# Single replacements in a nanobody against Chamaesiphon carbonic anhydrase

Target, carbonic anhydrase from Chamaesiphon: MRDSCQCSECDSSQPKLRQHLASLQIDRRQFLRHLVGVGVLTTASTIAPAAARAEKKLPKALVLSCIDYRILEAERYFLSLQNLGGQYDFTALAGASLALSGMPHQYDADAFWDQLDISYRLHQIKKVLILDHQDCAVYKYKIDPSLADNPELELKTHTEYLSRAYWAIRDRYPDLNIELYFVNLNTEVKQISPLAKT

Starting nanobody, numbered sequentially along the chain: EVQLVESGGGLVQAGGSLRLFCAASGFTVSDYSMAWLRQAPGKRREWVALITFDGLIIYADSVKDRFTISRDNAKNTVSLQMNSLKPEDTAIYFCARRGLGGRTLWGQGTQVTVSS

This is the structural model for those sequences.
Amino acid sequence: MRDSCQCSECDSSQPKLRQHLASLQIDRRQFLRHLVGVGVLTTASTIAPAAARAEKKLPKALVLSCIDYRILEAERYFLSLQNLGGQYDFTALAGASLALSGMPHQYDADAFWDQLDISYRLHQIKKVLILDHQDCAVYKYKIDPSLADNPELELKTHTEYLSRAYWAIRDRYPDLNIELYFVNLNTEVKQISPLAKT
Amino acid sequence: EVQLVESGGGLVQAGGSLRLFCAASGFTVSDYSMAWLRQAPGKRREWVALITFDGLIIYADSVKDRFTISRDNAKNTVSLQMNSLKPEDTAIYFCARRGLGGRTLWGQGTQVTVSS
Repeated sequence: MRDSCQCSECDSSQPKLRQHLASLQIDRRQFLRHLVGVGVLTTASTIAPAAARAEKKLPKALVLSCIDYRILEAERYFLSLQNLGGQYDFTALAGASLALSGMPHQYDADAFWDQLDISYRLHQIKKVLILDHQDCAVYKYKIDPSLADNPELELKTHTEYLSRAYWAIRDRYPDLNIELYFVNLNTEVKQISPLAKT
Repeated sequence: EVQLVESGGGLVQAGGSLRLFCAASGFTVSDYSMAWLRQAPGKRREWVALITFDGLIIYADSVKDRFTISRDNAKNTVSLQMNSLKPEDTAIYFCARRGLGGRTLWGQGTQVTVSS
């Protein structure tokens, strides 16, 4: 009997679920505008840059990112704003720049170097982008668990390992452009200048 | 037993120098990131310097170019050389073991007091 069970759990439409879906409606419209912008730019090639239609179908860049699921959509959107949509090879390794320092394991660095060599020799990429991110579990595990609570130390730590990766790539591939980034969980992306070589 | 013991604190005039030492027992300092932190009266504990297990050194902006962290693997110690000391450097200084997913291990701290 419906009236004898007037708790919210007995409602088949579940008012809490309806309220949640209604709150997502505003986010859906904004999300769909971003997806339609990215997806429509892909399918509505009439507004895509002429360079994208005129080029060979080879990537321009290799991207190294962390495997963290929280930053994936922000990174894709950022890369589309860099005119790289559909034009990059992609490698995700836990810790991103830290992986090039052999952390958590040396074979992560080896995997990156193999993939970079493939992208460079076979796909003729001209650029490498390394995307580190805030609250990285590998950084907290290998370096300092308090990084999440210390933004100055966190940014300085990522800048140091991003810089090490920059110079390691420059030493092996002097003609590649290398761009370093730090992705915040609020989706902001900061470009990092490499530190002087040591 | 796993332990950190700080020493070398004391009273010094502004502009002076002190060297702090952190002796580790029960583990090897070079296997971990090691840090110095400090806590002034009424304030939160703040990091000062970090030396990572792979030898990378990072300083807080407030101490950069005045403080030097170093590691002596033969003695299993971490040191903090503090030069050009200022009254605002007055704090209890803690050595800490960081990284490798474990809890931070703390020493008991050593008092540094810089008089004007």

All structures and effects on binding reported here came from computation, and none was measured.

## CDR2 and the target's D144 loop

The first mutant carried I58L in CDR2, where the isoleucine lay against the target's helical residues K156, T157 and E160. The predicted effect on binding was negative, and the starting sequence remained the working design. Leucine kept K156 and T157 but reached L153 in place of E160, suggesting that its different branching suited this stretch of helix less well.

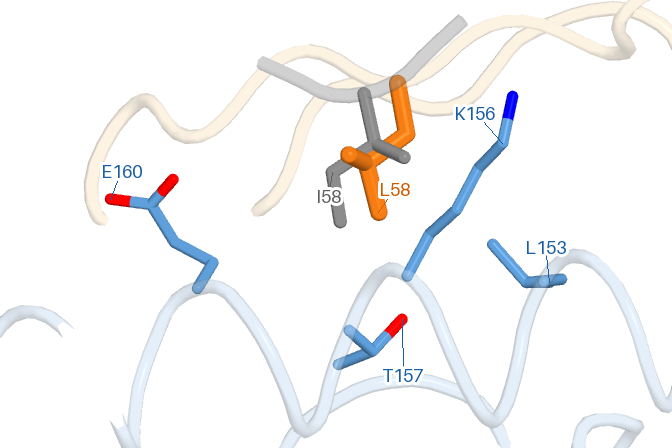
I58L beside target L153, K156, T157 and E160, with the old side chain gray, the new one orange and target residues blue. Only one of the repeated predictions is pictured each time, with dashes for its possible hydrogen bonds; the discussion ignores those that don't recur across predictions.

R98H replaced a CDR3 arginine that rested on target D144, formed a salt bridge with it and hydrogen-bonded to target S146. Relative to the working design, it seemed to strongly disfavor complex formation in the model. No reliable pose emerged. Histidine, shorter and mostly uncharged, probably could not sustain the pairing with this acidic loop.

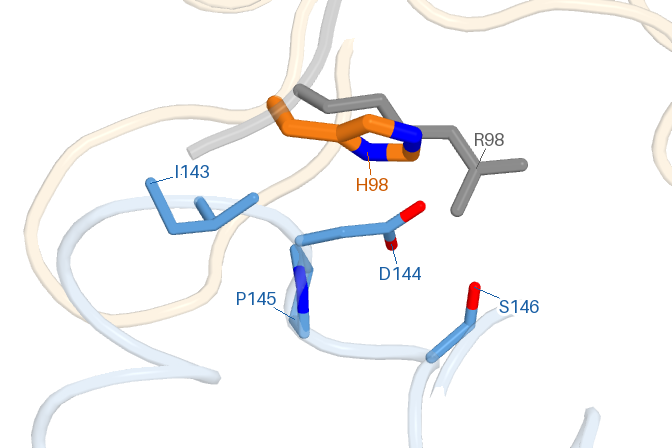
R98H with target I143, D144, P145 and S146.

I57L altered a CDR2 residue that only grazed target E160. Carrying it, the nanobody was predicted to be a stronger binder, and this mutant became the working design. Leucine remained just as peripheral, while binder F53 lost its contact with target K142. The contacts did not explain the gain.

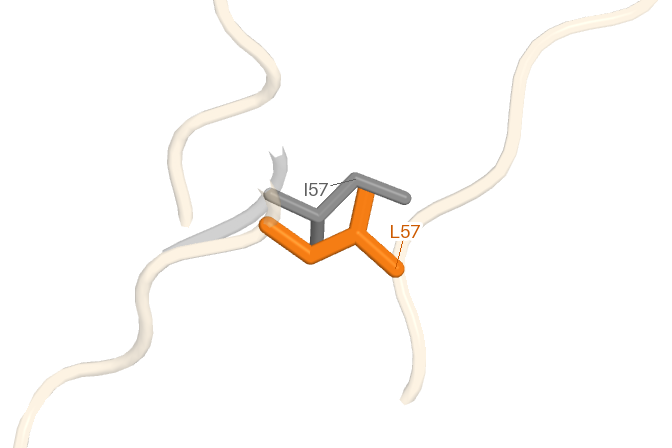
I57L, with no target residue near enough to be drawn.

L56K changed the neighboring leucine, which in the working design nestled against target E160, Y161 and R164. Its computed effect on binding was strongly negative, and it was discarded. Lysine retained only the packing on Y161 and brought its positive charge near R164, a likely source of repulsion. Elsewhere, binder T52 met target I143, and binder L50 parted from target L153.

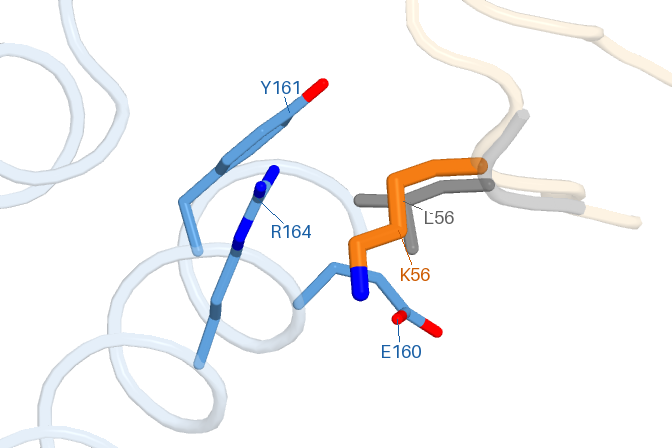
L56K with target E160, Y161 and R164.

## The target backbone from Y141 to I143

S33N replaced a CDR1 serine that hydrogen-bonded to the backbone of target I143. In the prediction it appeared to disfavor the complex heavily, so serine stayed. Asparagine bonded to the backbone of both K142 and I143, but binder F53 no longer leaned on I143. The larger side chain may have gained its polar contact at the expense of a close fit nearby.

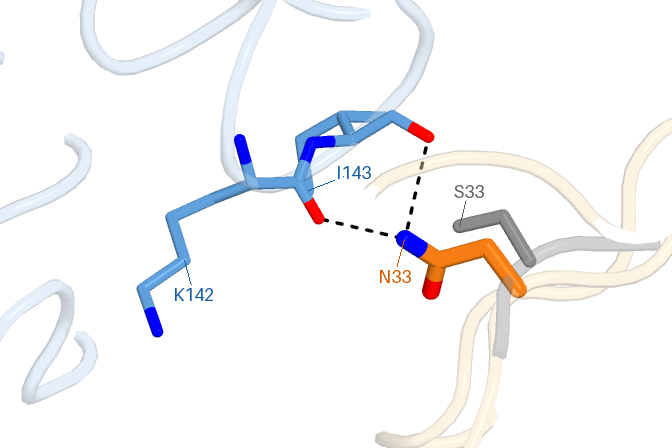
S33N with target K142 and I143.

G101V added a side chain to a CDR3 glycine whose backbone hydrogen-bonded to that of target Y141. This mutant was expected to bind more weakly than the working design and was not kept. Valine pressed against Y141, but the backbone bond disappeared, as did the one from binder L100 to the same residue. Glycine's small size and flexibility probably allowed the main chains to meet.

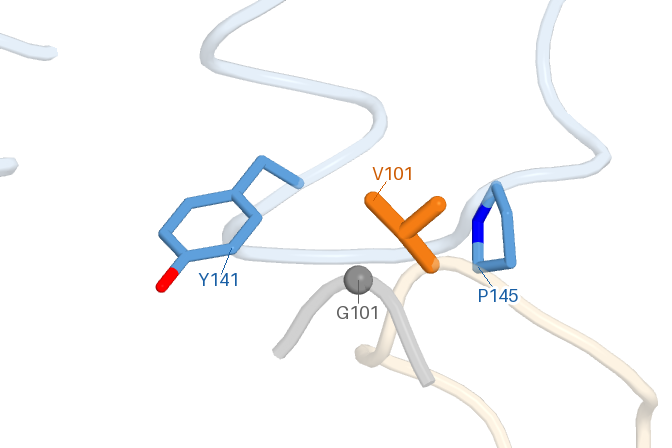
G101V with target Y141 and P145.

## The target's Y161–R164 patch and the loop facing CDR3

D54A removed a CDR2 carboxylate. The aspartate had packed against and hydrogen-bonded to target Y161, and had formed a salt bridge with target R164. The modelled effect on binding was severely negative, and the replacement was dropped. The complex could not be placed with confidence, plausibly because a methyl group can supply neither the hydrogen bond nor the charge.

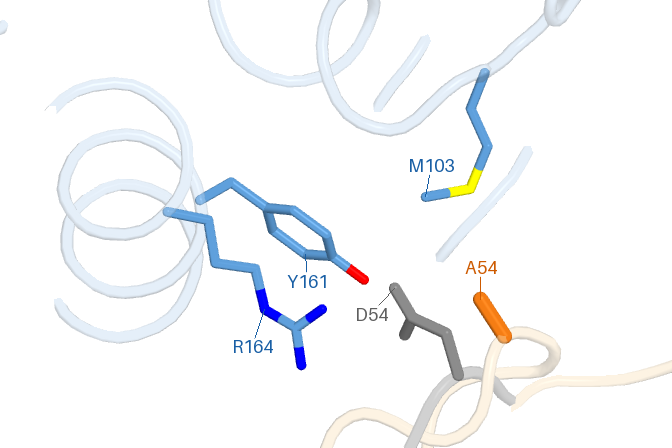
D54A with target M103, Y161 and R164.

D54T placed threonine at the same site, where aspartate engaged target Y161 and R164. It seemed, by computation, to disfavor complex formation sharply and was also set aside. Again there was no dependable pose, suggesting that a short, neutral hydroxyl side chain could not stand in for the carboxylate.

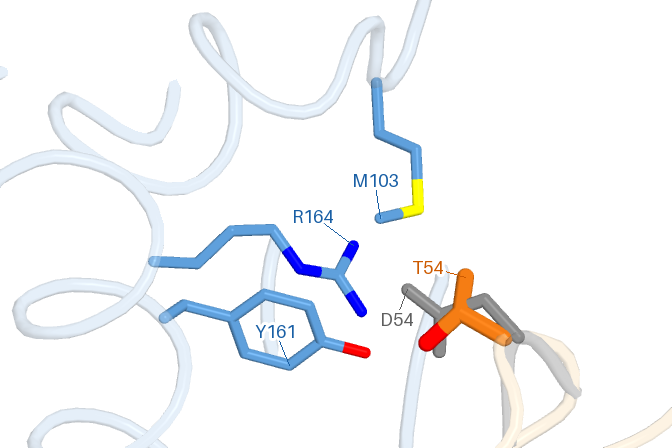
D54T laid onto the working design's pose, with target M103, Y161 and R164.

G99I replaced a CDR3 glycine that skimmed the target from Y141 through P145. With isoleucine there, the nanobody was predicted to be a far weaker binder, so glycine was retained. The new residue brushed only P145, while binder L100 came to rest on target Y141. There was probably too little room for a branched side chain, forcing the loop to shift.

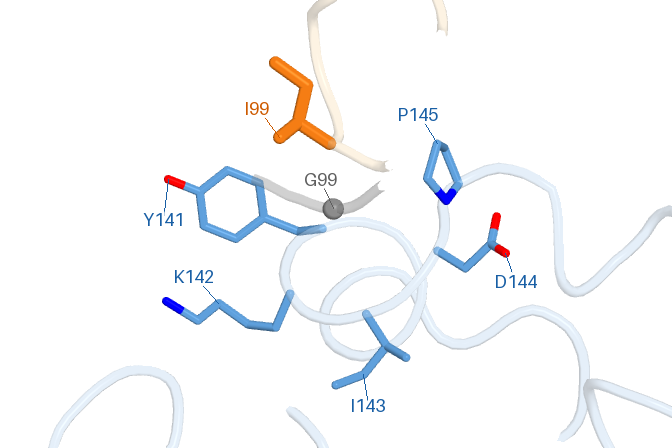
G99I with target Y141, K142, I143, D144 and P145.

R98F exchanged the arginine that engaged target D144 and S146 for phenylalanine. The predicted effect on binding was strongly negative, and arginine stayed. As with histidine, no trustworthy pose was obtained. Both results suggested that this site needed arginine's reach, charge and hydrogen-bond donors, and that a ring was no substitute.

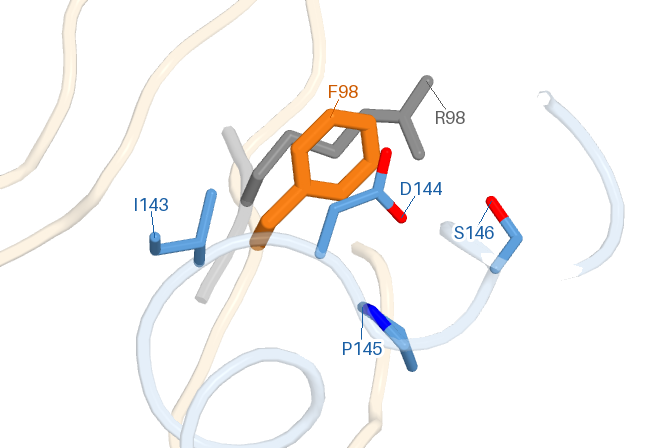
R98F with target I143, D144, P145 and S146.

D54Q put a longer, neutral amide in place of the aspartate paired with target Y161 and R164. Relative to the working design, it appeared to greatly disfavor the modelled complex and was rejected. Glutamine kept the packing and hydrogen bond with Y161, touched target M103 and bonded to the backbone of target S101. Binder T52 and F53 also gained contact with target I143 and K142, respectively. The salt bridge to R164 was absent, however. Together with alanine and threonine, this pointed to the negative charge as the important feature.

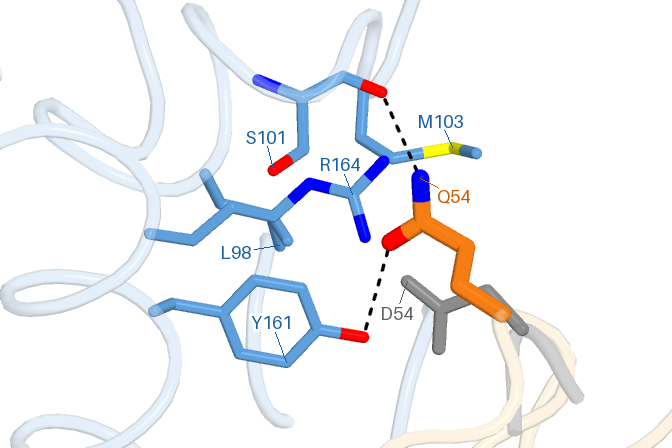
D54Q with target L98, S101, M103, Y161 and R164.

S33D introduced a carboxylate where the serine hydrogen-bonded to the backbone of target I143. The mutant was computed to be a much weaker binder and was not carried forward. Its pose was too uncertain to interpret. Like asparagine, aspartate may have been too large, and its charge could have been unwelcome near target D144.

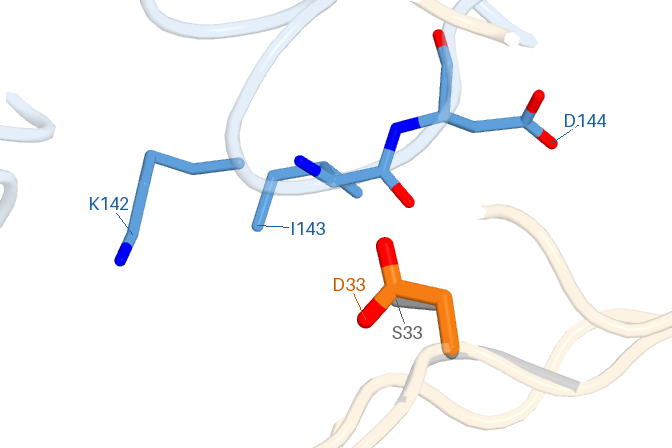
S33D laid onto the working design's pose, with target K142, I143 and D144.

L100V shortened a CDR3 leucine whose backbone hydrogen-bonded to that of target Y141. The expected effect on binding was about neutral, and the working design was left unchanged. Valine packed against Y141 and the backbone bond was lost, so the two changes may have roughly offset each other.

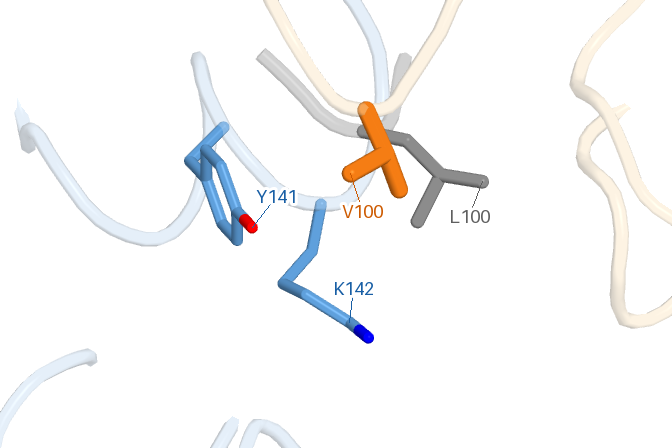
L100V with target Y141 and K142.

## Binder position 56 on the target helix

L56W enlarged the leucine lying against target E160, Y161 and R164. In the model it seemed to disfavor complex formation, and it was not adopted. Tryptophan touched the same residues, so the contacts alone did not account for the decline. Its broad, rigid ring may have fitted the surface less comfortably.

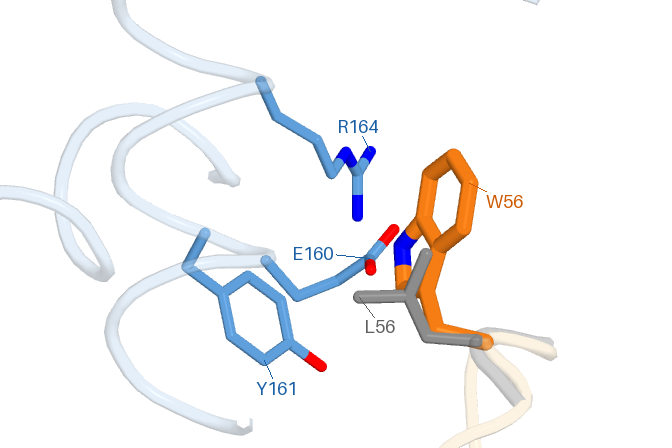
L56W with target E160, Y161 and R164.

L56I exchanged that leucine, on the same patch of target E160, Y161 and R164, for its isomer. Carrying it, the nanobody was predicted to bind more strongly, and this mutant became the working design. The contact partners did not change. Branching closer to the backbone may have improved the fit against the tyrosine ring and the aliphatic stems of the charged residues.

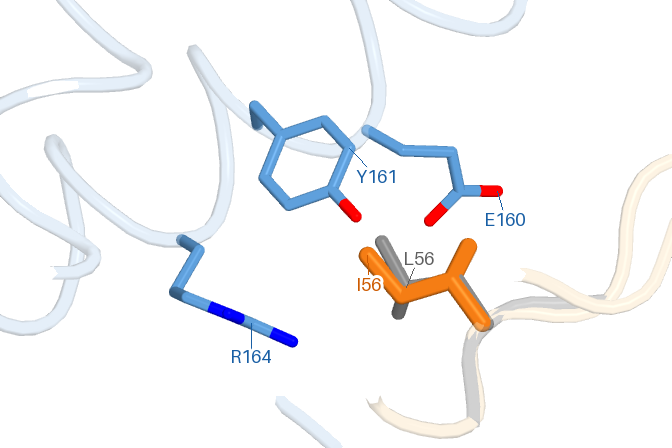
L56I with target E160, Y161 and R164.

I56D substituted aspartate for the new isoleucine, which packed against target E160, Y161 and R164. The computed effect on binding was strongly negative, and isoleucine was kept. No credible pose resulted. Although R164 offered an opposite charge, aspartate gave up nonpolar surface and may have been repelled by target E160 or binder D54.

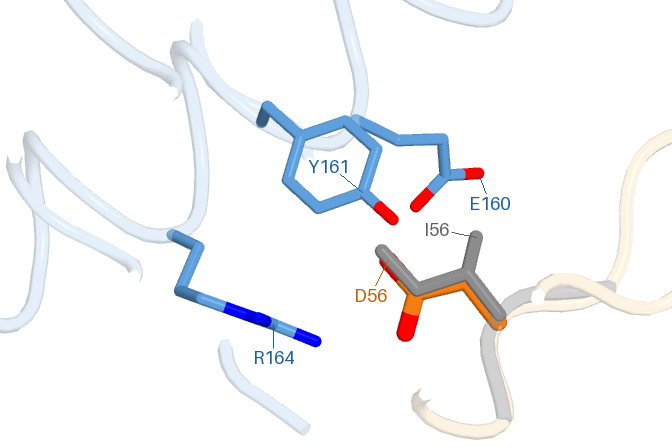
I56D laid onto the working design's pose, with target E160, Y161 and R164.

## The assembled interface

The best design carried L56I and I57L. It was predicted to bind better than the starting nanobody, with a confidently modelled interface.

Final sequence: EVQLVESGGGLVQAGGSLRLFCAASGFTVSDYSMAWLRQAPGKRREWVALITFDGILIYADSVKDRFTISRDNAKNTVSLQMNSLKPEDTAIYFCARRGLGGRTLWGQGTQVTVSS

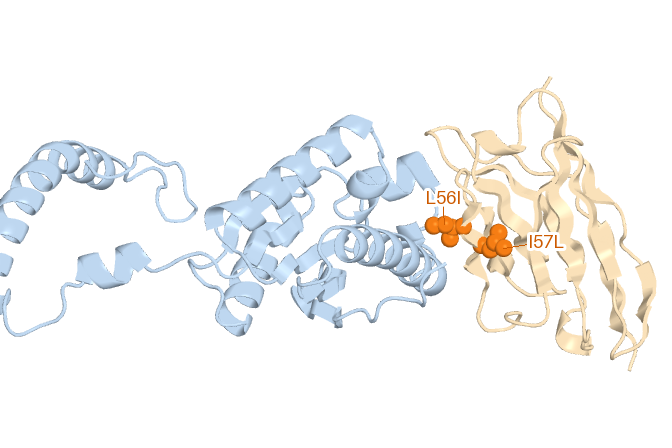
The final complex, with the target pale blue, the binder pale orange and the side chains that differ from the start shown as orange spheres.

The predictions favored a binder that complemented the target's charges, with aspartate at binder position 54 facing R164 and Y161, and arginine at position 98 facing D144 and S146. Along the target helix they favored medium-sized aliphatic residues, with isoleucine preferred to leucine at both 56 and 58. Leucine was preferred at the peripheral position 57, for reasons that remained unclear. Binder W47 and L50 against target L153, F53 against M103 and I143, and D61 paired with K156 also contributed contacts, but were never varied.

Near the target's Y141–P145 segment, the models favored small residues: serine at binder position 33 and glycine at 99 and 101, whereas position 100 accepted leucine or valine. The changes to avoid were removing the charge at 54 or 98, placing a charge or a large ring at 56, and adding bulk where the binder approached the target backbone, even when that created new contacts.